Binder design against a Sphingorhabdus sp. response regulator

Target sequence: MLQGKRILLVEDEAIIAMMLEDMVVKLEGIAIGPATNVQSGMDMARMEDFDAAVLDVNLGDGTSIEIADLLTERHIPFILATGYDATTQNTHKAPILQKPYMMRDLELALSQIFCRIKTN

Starting minibinder: SLMERVYRYLSRRYPQYPVVIDEDGVTLLVSKGNGNDIELIVFIYRDLLVVFARDEDGDTRVETINAESPKIEEFLDAVVRRAEEWYRRKQ

Folding the sequences together gives this model.
């Protein structure tokens, strides 16, 4: 349960972005975006207020690494959503959400970033 | 149900590939037992039948058709054919 937390979504595939937004709403969160490319993702990451982000690693115009760097500087937690090869490039130590994922997978990843921050 | 119909169709049409049905949908694995399989996951989202495809390297594809379309079986065959081409390129 997200209890009104605001989640920035960055995902270039329209159907996946819609599913992700629906999942966030069903978990009682507020979806911000979705941003569909690196530039709009960067713009929203700079300008919007949010509590966490779900970042697709591969976007059509590049990767979300710059967005992840910005969120790290802002101390905003995030999840990296990626295909099957998720374990090799996680320099940010963020939880990995392996595609394809269902609402239960998203809920678990979000609980990791919100619960672990409080307990650490 | 539509997901049971999809399961029966794919199982009968592609007996060479593993096909399973569960709470997440219908999964077909384009596999010849030598790795680099292409996984197809078929499910319903709103009014769409969605096919999510991925390889073992994490590349993904999404294809959709209206869930009430009379051409669902033709669509599924086209998706499997594209997955078979993808599988071949990964070899």
């Amino acid at each position: 349960m997200l209890q009104g937390k605001r989640i920035l979504l960055v995902e270039d595939e329209a159907i996946i972005a819609m599913m992700l937004e629906d999942m966030v709403v069903k978990l009682e969160g507020i979806a911000i975006g979705p941003a569909t490319n690196v530039q709009s993702g960067m713009d929203m990451a700079r300008m919007e207020d949010f509590d966490a982000a779900v970042l697709d690693v591969n976007l059509g115009d590049g990767t979300s690494i710059e967005i992840a760097d910005l969120l790290t500087e802002r101390h905003i937690p995030f999840i990296l959503a990626t295909g099957y090869d998720a374990t090799t490039q996680n320099t940010h130590k963020a939880p990995i959400l392996q595609k394809p994922y269902m609402m239960r997978d998203l809920e678990l990843a979000l609980s990791q970033i919100f619960c672990r921050i409080k307990t650490n | 149900s539509l997901m049971e119909r999809v399961y029966r169709y794919l199982s009968r049409r592609y007996p060479q590939y593993p096909v399973v049905i569960d709470e997440d949908g219908v999964t077909l694995l384009v596999s010849k037992g030598n790795g680099n399989d292409i996984e197809l996951i078929v499910f319903i989202y709103r009014d769409l039948l969605v096919v999510f495809a991925r390889d073992e390297d994490g590349d993904t594809r999404v294809e959709t058709i209206n869930a009430e379309s009379p051409k669902i079986e033709e669509f599924l065959d086209a998706v499997v054919r594209r997955a078979e081409e993808w599988y071949r390129r990964k070899q």

All structures and binding effects described here are computed, and none has been measured.

Variant 1. Changing the binder's L to I at position 48 and G to A at position 58 is expected to reduce affinity. In the starting design, L48 grazes target I15, while G58 lies lightly against target G83 and Y84. The variant cannot be placed reliably on the target, so neither a branched side chain at 48 nor an added methyl at 58 can be singled out.

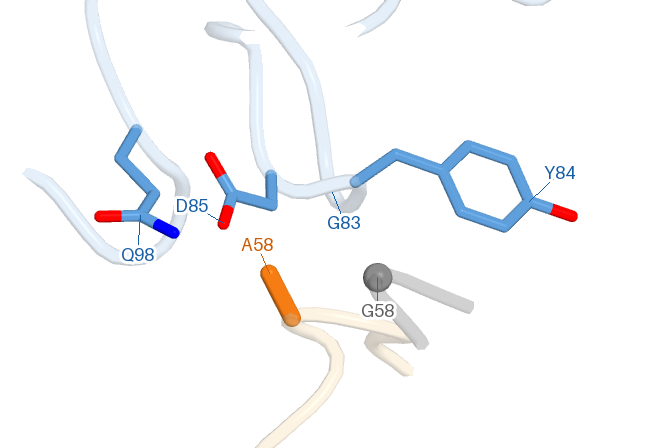
G to A at position 58 near target G83, Y84, D85 and Q98, with old side chains gray, new ones orange and target residues blue. The close-ups each come from a single predicted structure, whose polar contacts are dashed; the discussion ignores those that don't recur across predictions.

Variant 2. D to E at position 24, Y to L at position 45 and R to Q at position 54 are predicted to be strongly deleterious. Binder D24 normally touches target M102 and forms a salt bridge with R104. Y45 rests on target M18, M19 and D22, hydrogen bonding to D22 and the M18 backbone, and R54 lies against target P100 and bonds to the K99 backbone. With all three altered, no dependable binding mode emerges.

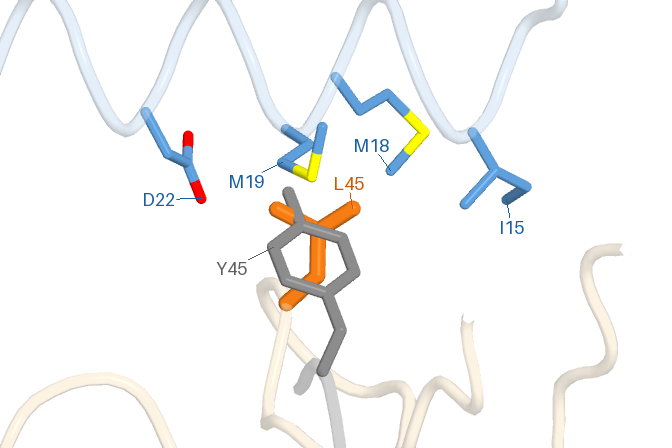
Y to L at position 45, with target I15, M18, M19 and D22.

Variant 3. F to S at position 52 gives a large predicted loss. From the binder's fourth strand, F52 contacts target I16, K99 and P100. The variant has no well-defined placement, probably because a small, polar serine cannot cover the nonpolar surface that the ring buries.

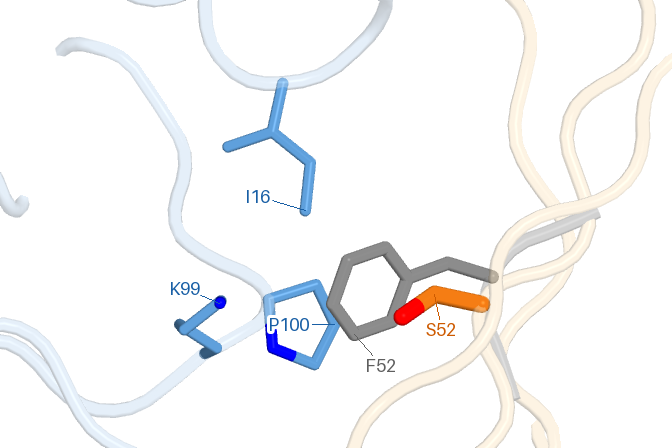
F to S at position 52, with target I16, K99 and P100.

Variant 4. F to Y at position 52 with T to D at position 64 is expected to reduce affinity. The first adds a hydroxyl to the ring facing target I16, K99 and P100, and the second puts a charge where threonine brushes target I15. Either could be unwelcome in these largely nonpolar surroundings, but the modelled complex is too uncertain to tell.

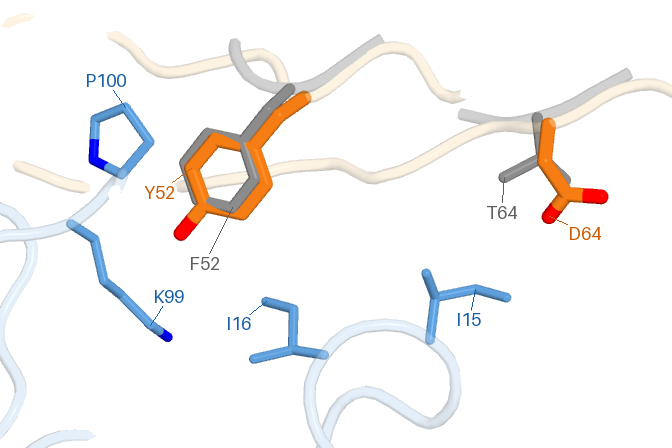
F to Y at position 52 and T to D at position 64, with target I15, I16, K99 and P100.

Variant 5. V to S at position 20 is predicted to be neutral. Neither residue makes lasting contact with the target from this spot on the binder's first strand, which fits the outcome. The starting design remains the current lead.

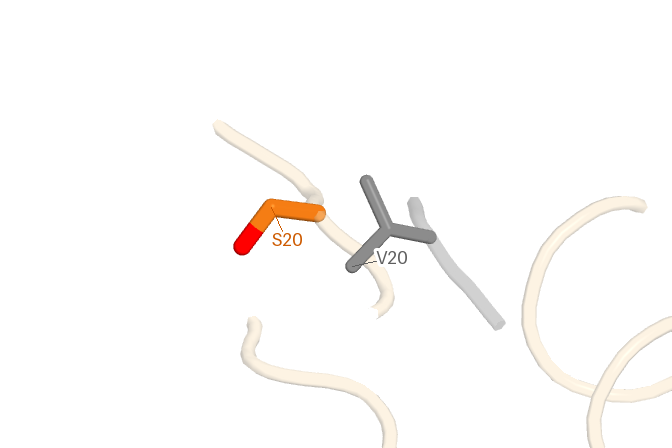
V to S at position 20, with no target residue near enough to draw.

Variant 6. D to N at position 55 with G to A at position 58 brings a predicted loss. Binder D55 has no persistent target contact, G58 just reaches target G83 and Y84, and the variant finds no convincing position. Alanine at 58 has now appeared in two predicted losses, which suggests that glycine's small size or flexibility matters, although another substitution accompanied it both times.

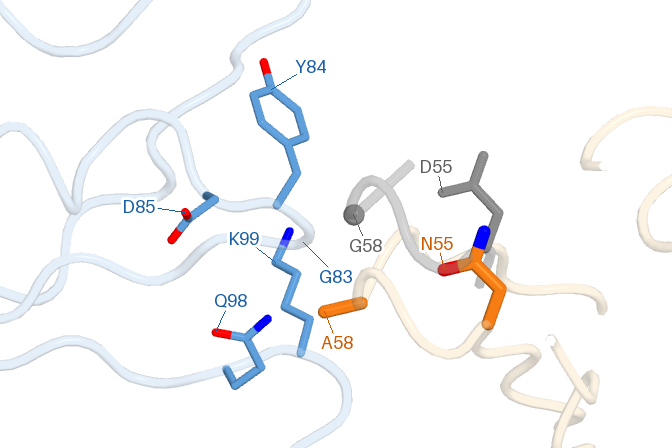
G to A at position 58 and D to N at position 55, with target G83, Y84, D85, Q98 and K99.

Variant 7. Y to Q at position 45 is expected to reduce affinity sharply. Glutamine can form hydrogen bonds, but it lacks the broad ring that tyrosine lays against target M18, M19 and D22. The binding mode becomes uncertain, suggesting that polar groups alone cannot do the job of Y45.

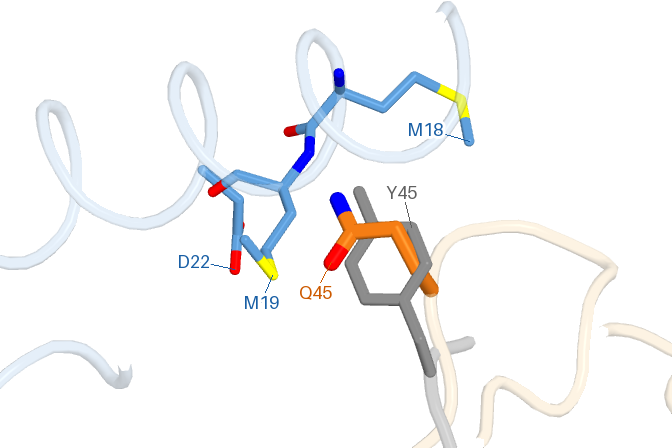
Y to Q at position 45, with target M18, M19 and D22.

Variant 8. R to K at position 54 is predicted to be beneficial. Lysine keeps the positive charge and the hydrogen bond to the target K99 backbone, while giving up arginine's contact with P100. Its slimmer end may fit this loop more easily, though the contacts alone do not explain the gain. This variant becomes the current lead.

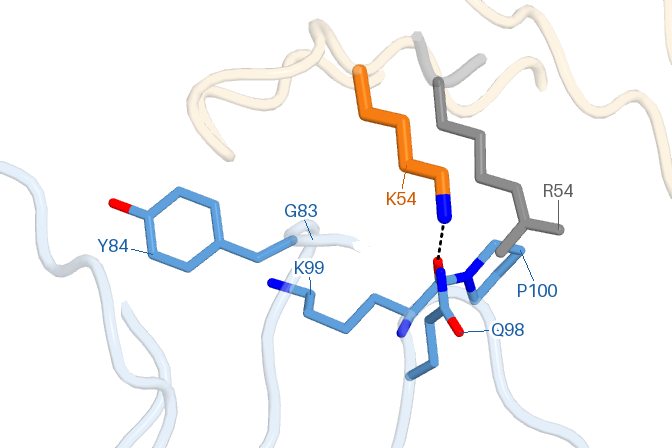
R to K at position 54, with target G83, Y84, Q98, K99 and P100.

Variant 9. F to V at position 52 and D to K at position 57 are expected to reduce affinity. Valine is hydrophobic but short, and it retains none of the ring's contacts with target I16, K99 and P100. Binder V62 also loses touch with target I16. K57 lies more fully against target Y84 than aspartate did, apparently without making up the difference.

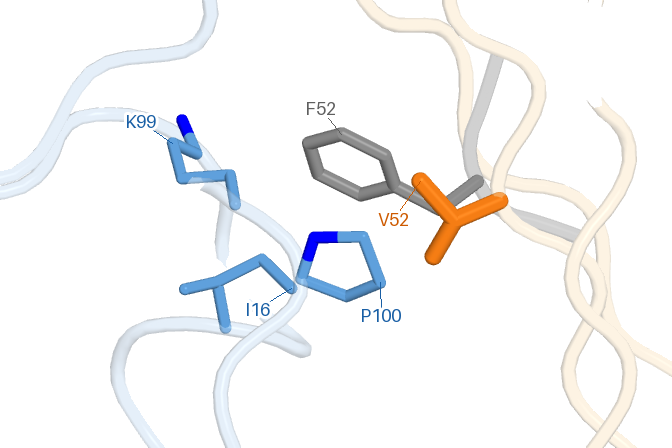
F to V at position 52, with target I16, K99 and P100.

Variant 10. I to L at position 41 with A to S at position 78 yields a predicted gain. On the binder's third strand, leucine contacts target P100 as isoleucine did, and binder K54 now reaches that proline too. Position 78, in the second helix, makes no sustained target contact. A closer fit around P100 is plausible, but the two effects cannot be separated. Both substitutions join K54 in the current lead.

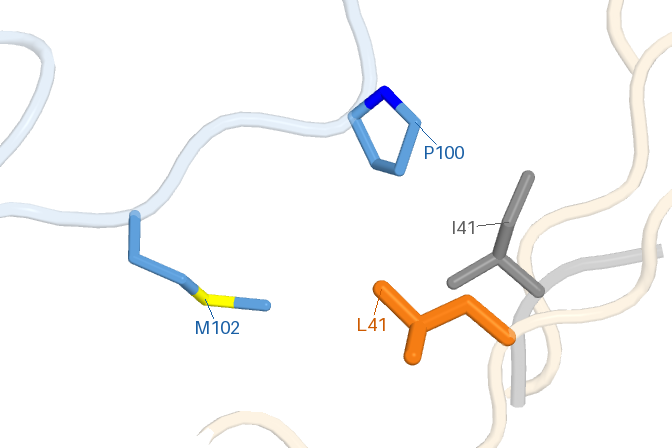
I to L at position 41, with target P100 and M102.

Variant 11. L to Y at position 41, Y to F at position 45 and F to A at position 52 are predicted to be strongly deleterious. Together they put a hydroxyl-bearing ring by target P100, remove the hydroxyl that can bond to target D22, and strip away the ring facing target I16. No reliable complex results. Given variant 3, alanine at 52 might suffice for the loss, so little is learned about the other two.

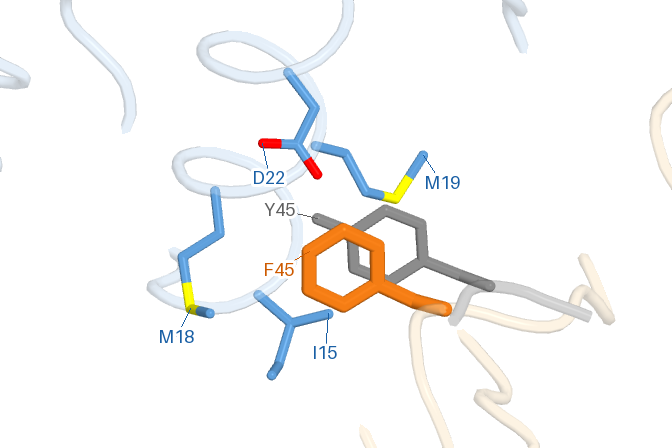
Y to F at position 45, with target I15, M18, M19 and D22.

Variant 12. K to R at position 54 with K to D at position 71 gives a predicted loss. Lysine bonded to the target K99 backbone and lay against P100, whereas this arginine only skims G83, Q98, K99 and P100. Binder loop position 71 has no stable target contact with either charge, making 54 the likelier cause.

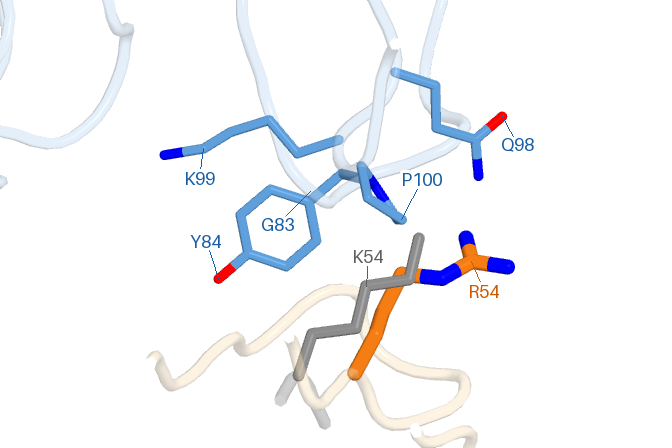
K to R at position 54, with target G83, Y84, Q98, K99 and P100.

Variant 13. F to K at position 43, L to E at position 48 and G to N at position 58 are expected to reduce affinity greatly. Charges replace the nonpolar side chains resting on target M19 and bordering I15, and a larger residue appears beside target G83 and Y84. Any of these could explain why the binder no longer settles clearly on the target.

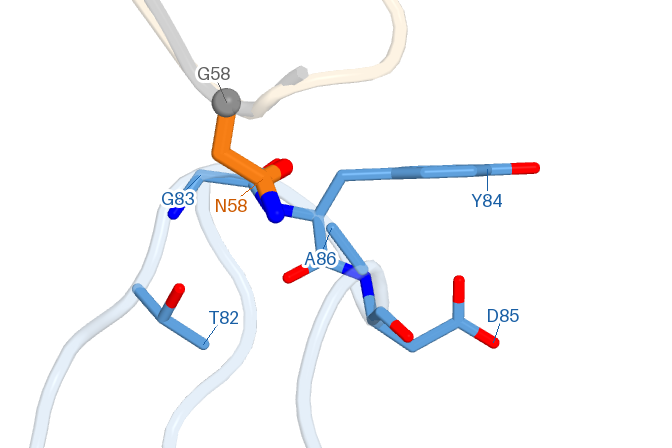
G to N at position 58, overlaid on the earlier design's pose, with target T82, G83, Y84, D85 and A86.

Variant 14. K to R at position 54, made alone, is predicted to be deleterious. Arginine here keeps both the bond to the target K99 backbone and the P100 contact, so the contacts offer no explanation. The result does agree with variant 8 in favoring lysine.

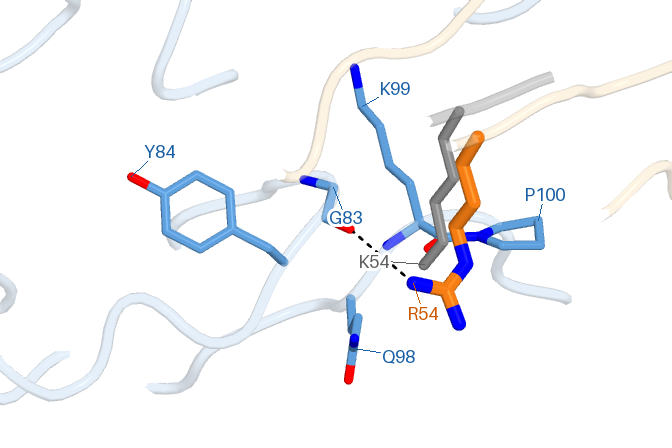
K to R at position 54, with target G83, Y84, Q98, K99 and P100.

Variant 15. A predicted loss follows F to Y at position 52 with N to D at position 66. Tyrosine preserves the contacts with target I16, K99 and P100, and position 66 does not consistently touch the target in either form. Burying the hydroxyl may carry a cost, which would fit variant 4, but the added charge at 66 cannot be ruled out.

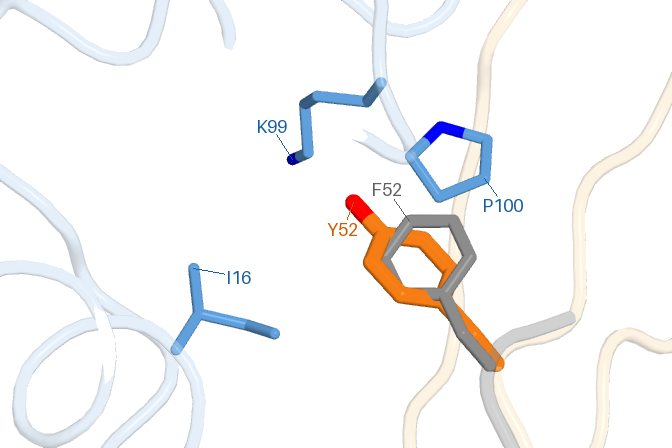
F to Y at position 52, with target I16, K99 and P100.

Variant 16. L to I at position 48 and K to R at position 54 are expected to reduce affinity. Isoleucine, like leucine, only grazes target I15, which gains a contact from binder Y45 and loses one from T64. R54 lacks the backbone hydrogen bond and sits loosely by target G83, Q98, K99 and P100. Since arginine alone gave a predicted loss, I48 need not be responsible.

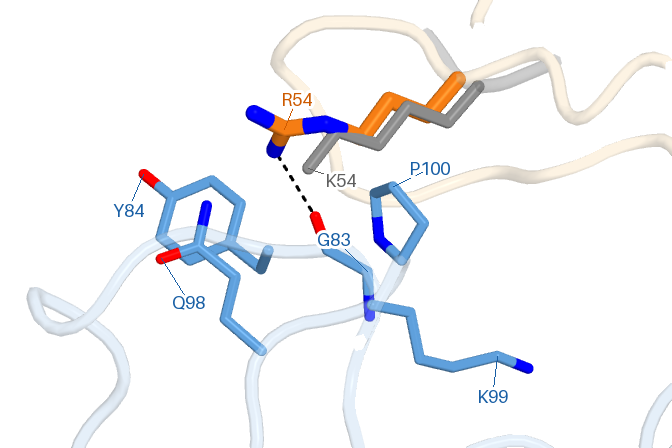
K to R at position 54, with target G83, Y84, Q98, K99 and P100.

Variant 17. F to Y at position 43, Y to E at position 45 and R to N at position 46 produce a large predicted loss. All three face the target helix carrying M18, M19 and D22. The substitutions add a hydroxyl near M19, remove the salt bridge from binder R46 to D22, and replace the Y45 ring with an acid that could repel D22. The placement is unresolved, and so is each substitution's share.

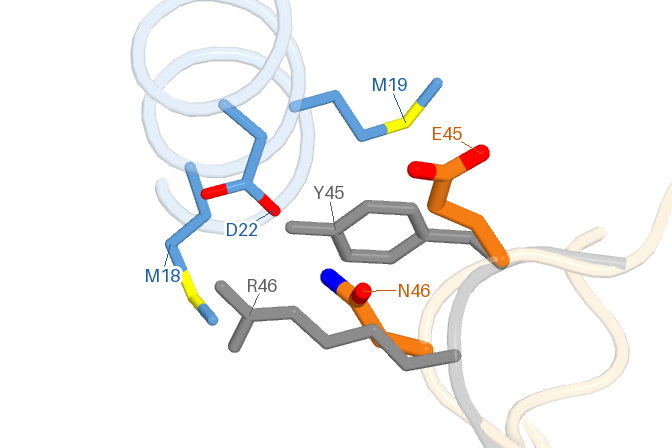
Y to E at position 45 and R to N at position 46, overlaid on the earlier design's pose, with target M18, M19 and D22.

Variant 18. L to F at position 41, K to R at position 54 and K to D at position 71 are expected to enhance affinity. F41 takes over the contact with target P100, while R54 bonds to the target K99 backbone and lies against G83 and Q98. D71 makes no lasting target contact, and binder T64 loses its contact with target I15. Variant 12 differs only in having leucine at 41 and was a predicted loss, so phenylalanine accounts for the reversal. Its flat ring may suit the proline better and help seat the arginine. All three substitutions are kept.

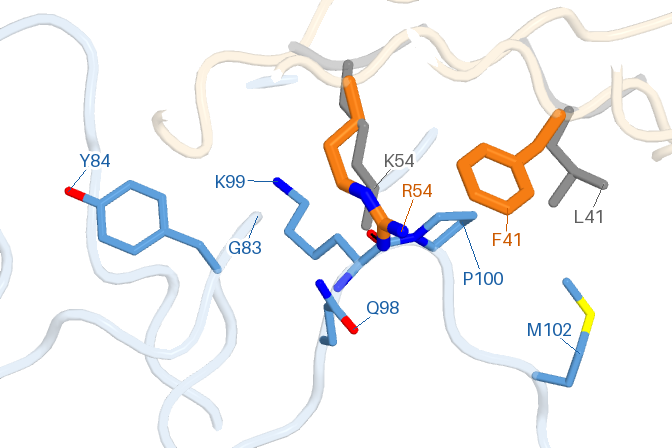
K to R at position 54 and L to F at position 41, with target G83, Y84, Q98, K99, P100 and M102.

Variant 18 is the best design overall, with a confidently modelled interface and a large predicted gain over the start. Its net substitutions are I to F at position 41, K to D at position 71 and A to S at position 78.

Final sequence: SLMERVYRYLSRRYPQYPVVIDEDGVTLLVSKGNGNDIELFVFIYRDLLVVFARDEDGDTRVETINAESPDIEEFLDSVVRRAEEWYRRKQ

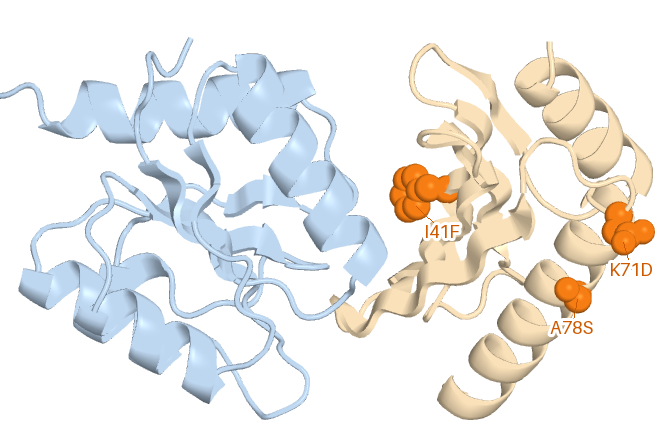
The final complex, with the target pale blue, the binder pale orange and side chains that differ from the start as orange spheres.

For this target, the predictions favor aromatic side chains on the binder's strands: F52 against target I16, K99 and P100, F41 on P100, and Y45 combining packing and hydrogen bonds at M18, M19 and D22. Position 54 suits a long, basic residue that bonds to the target K99 backbone. Lysine is favored alongside I41 or L41, while arginine serves alongside F41, where lysine is untested.

The best model also retains binder F43 on target M19, V62 on target E13 and I16, and salt bridges from binder R46 to target D22 and from binder E23 and D24 to target R104, though none was tested individually. The predictions argue most clearly against serine at 52 and glutamine at 45. Less firmly, because other substitutions were present, they discourage other small residues or tyrosine at 52, other replacements for Y45, charges at 43, 48 or 64, and anything larger than glycine at 58.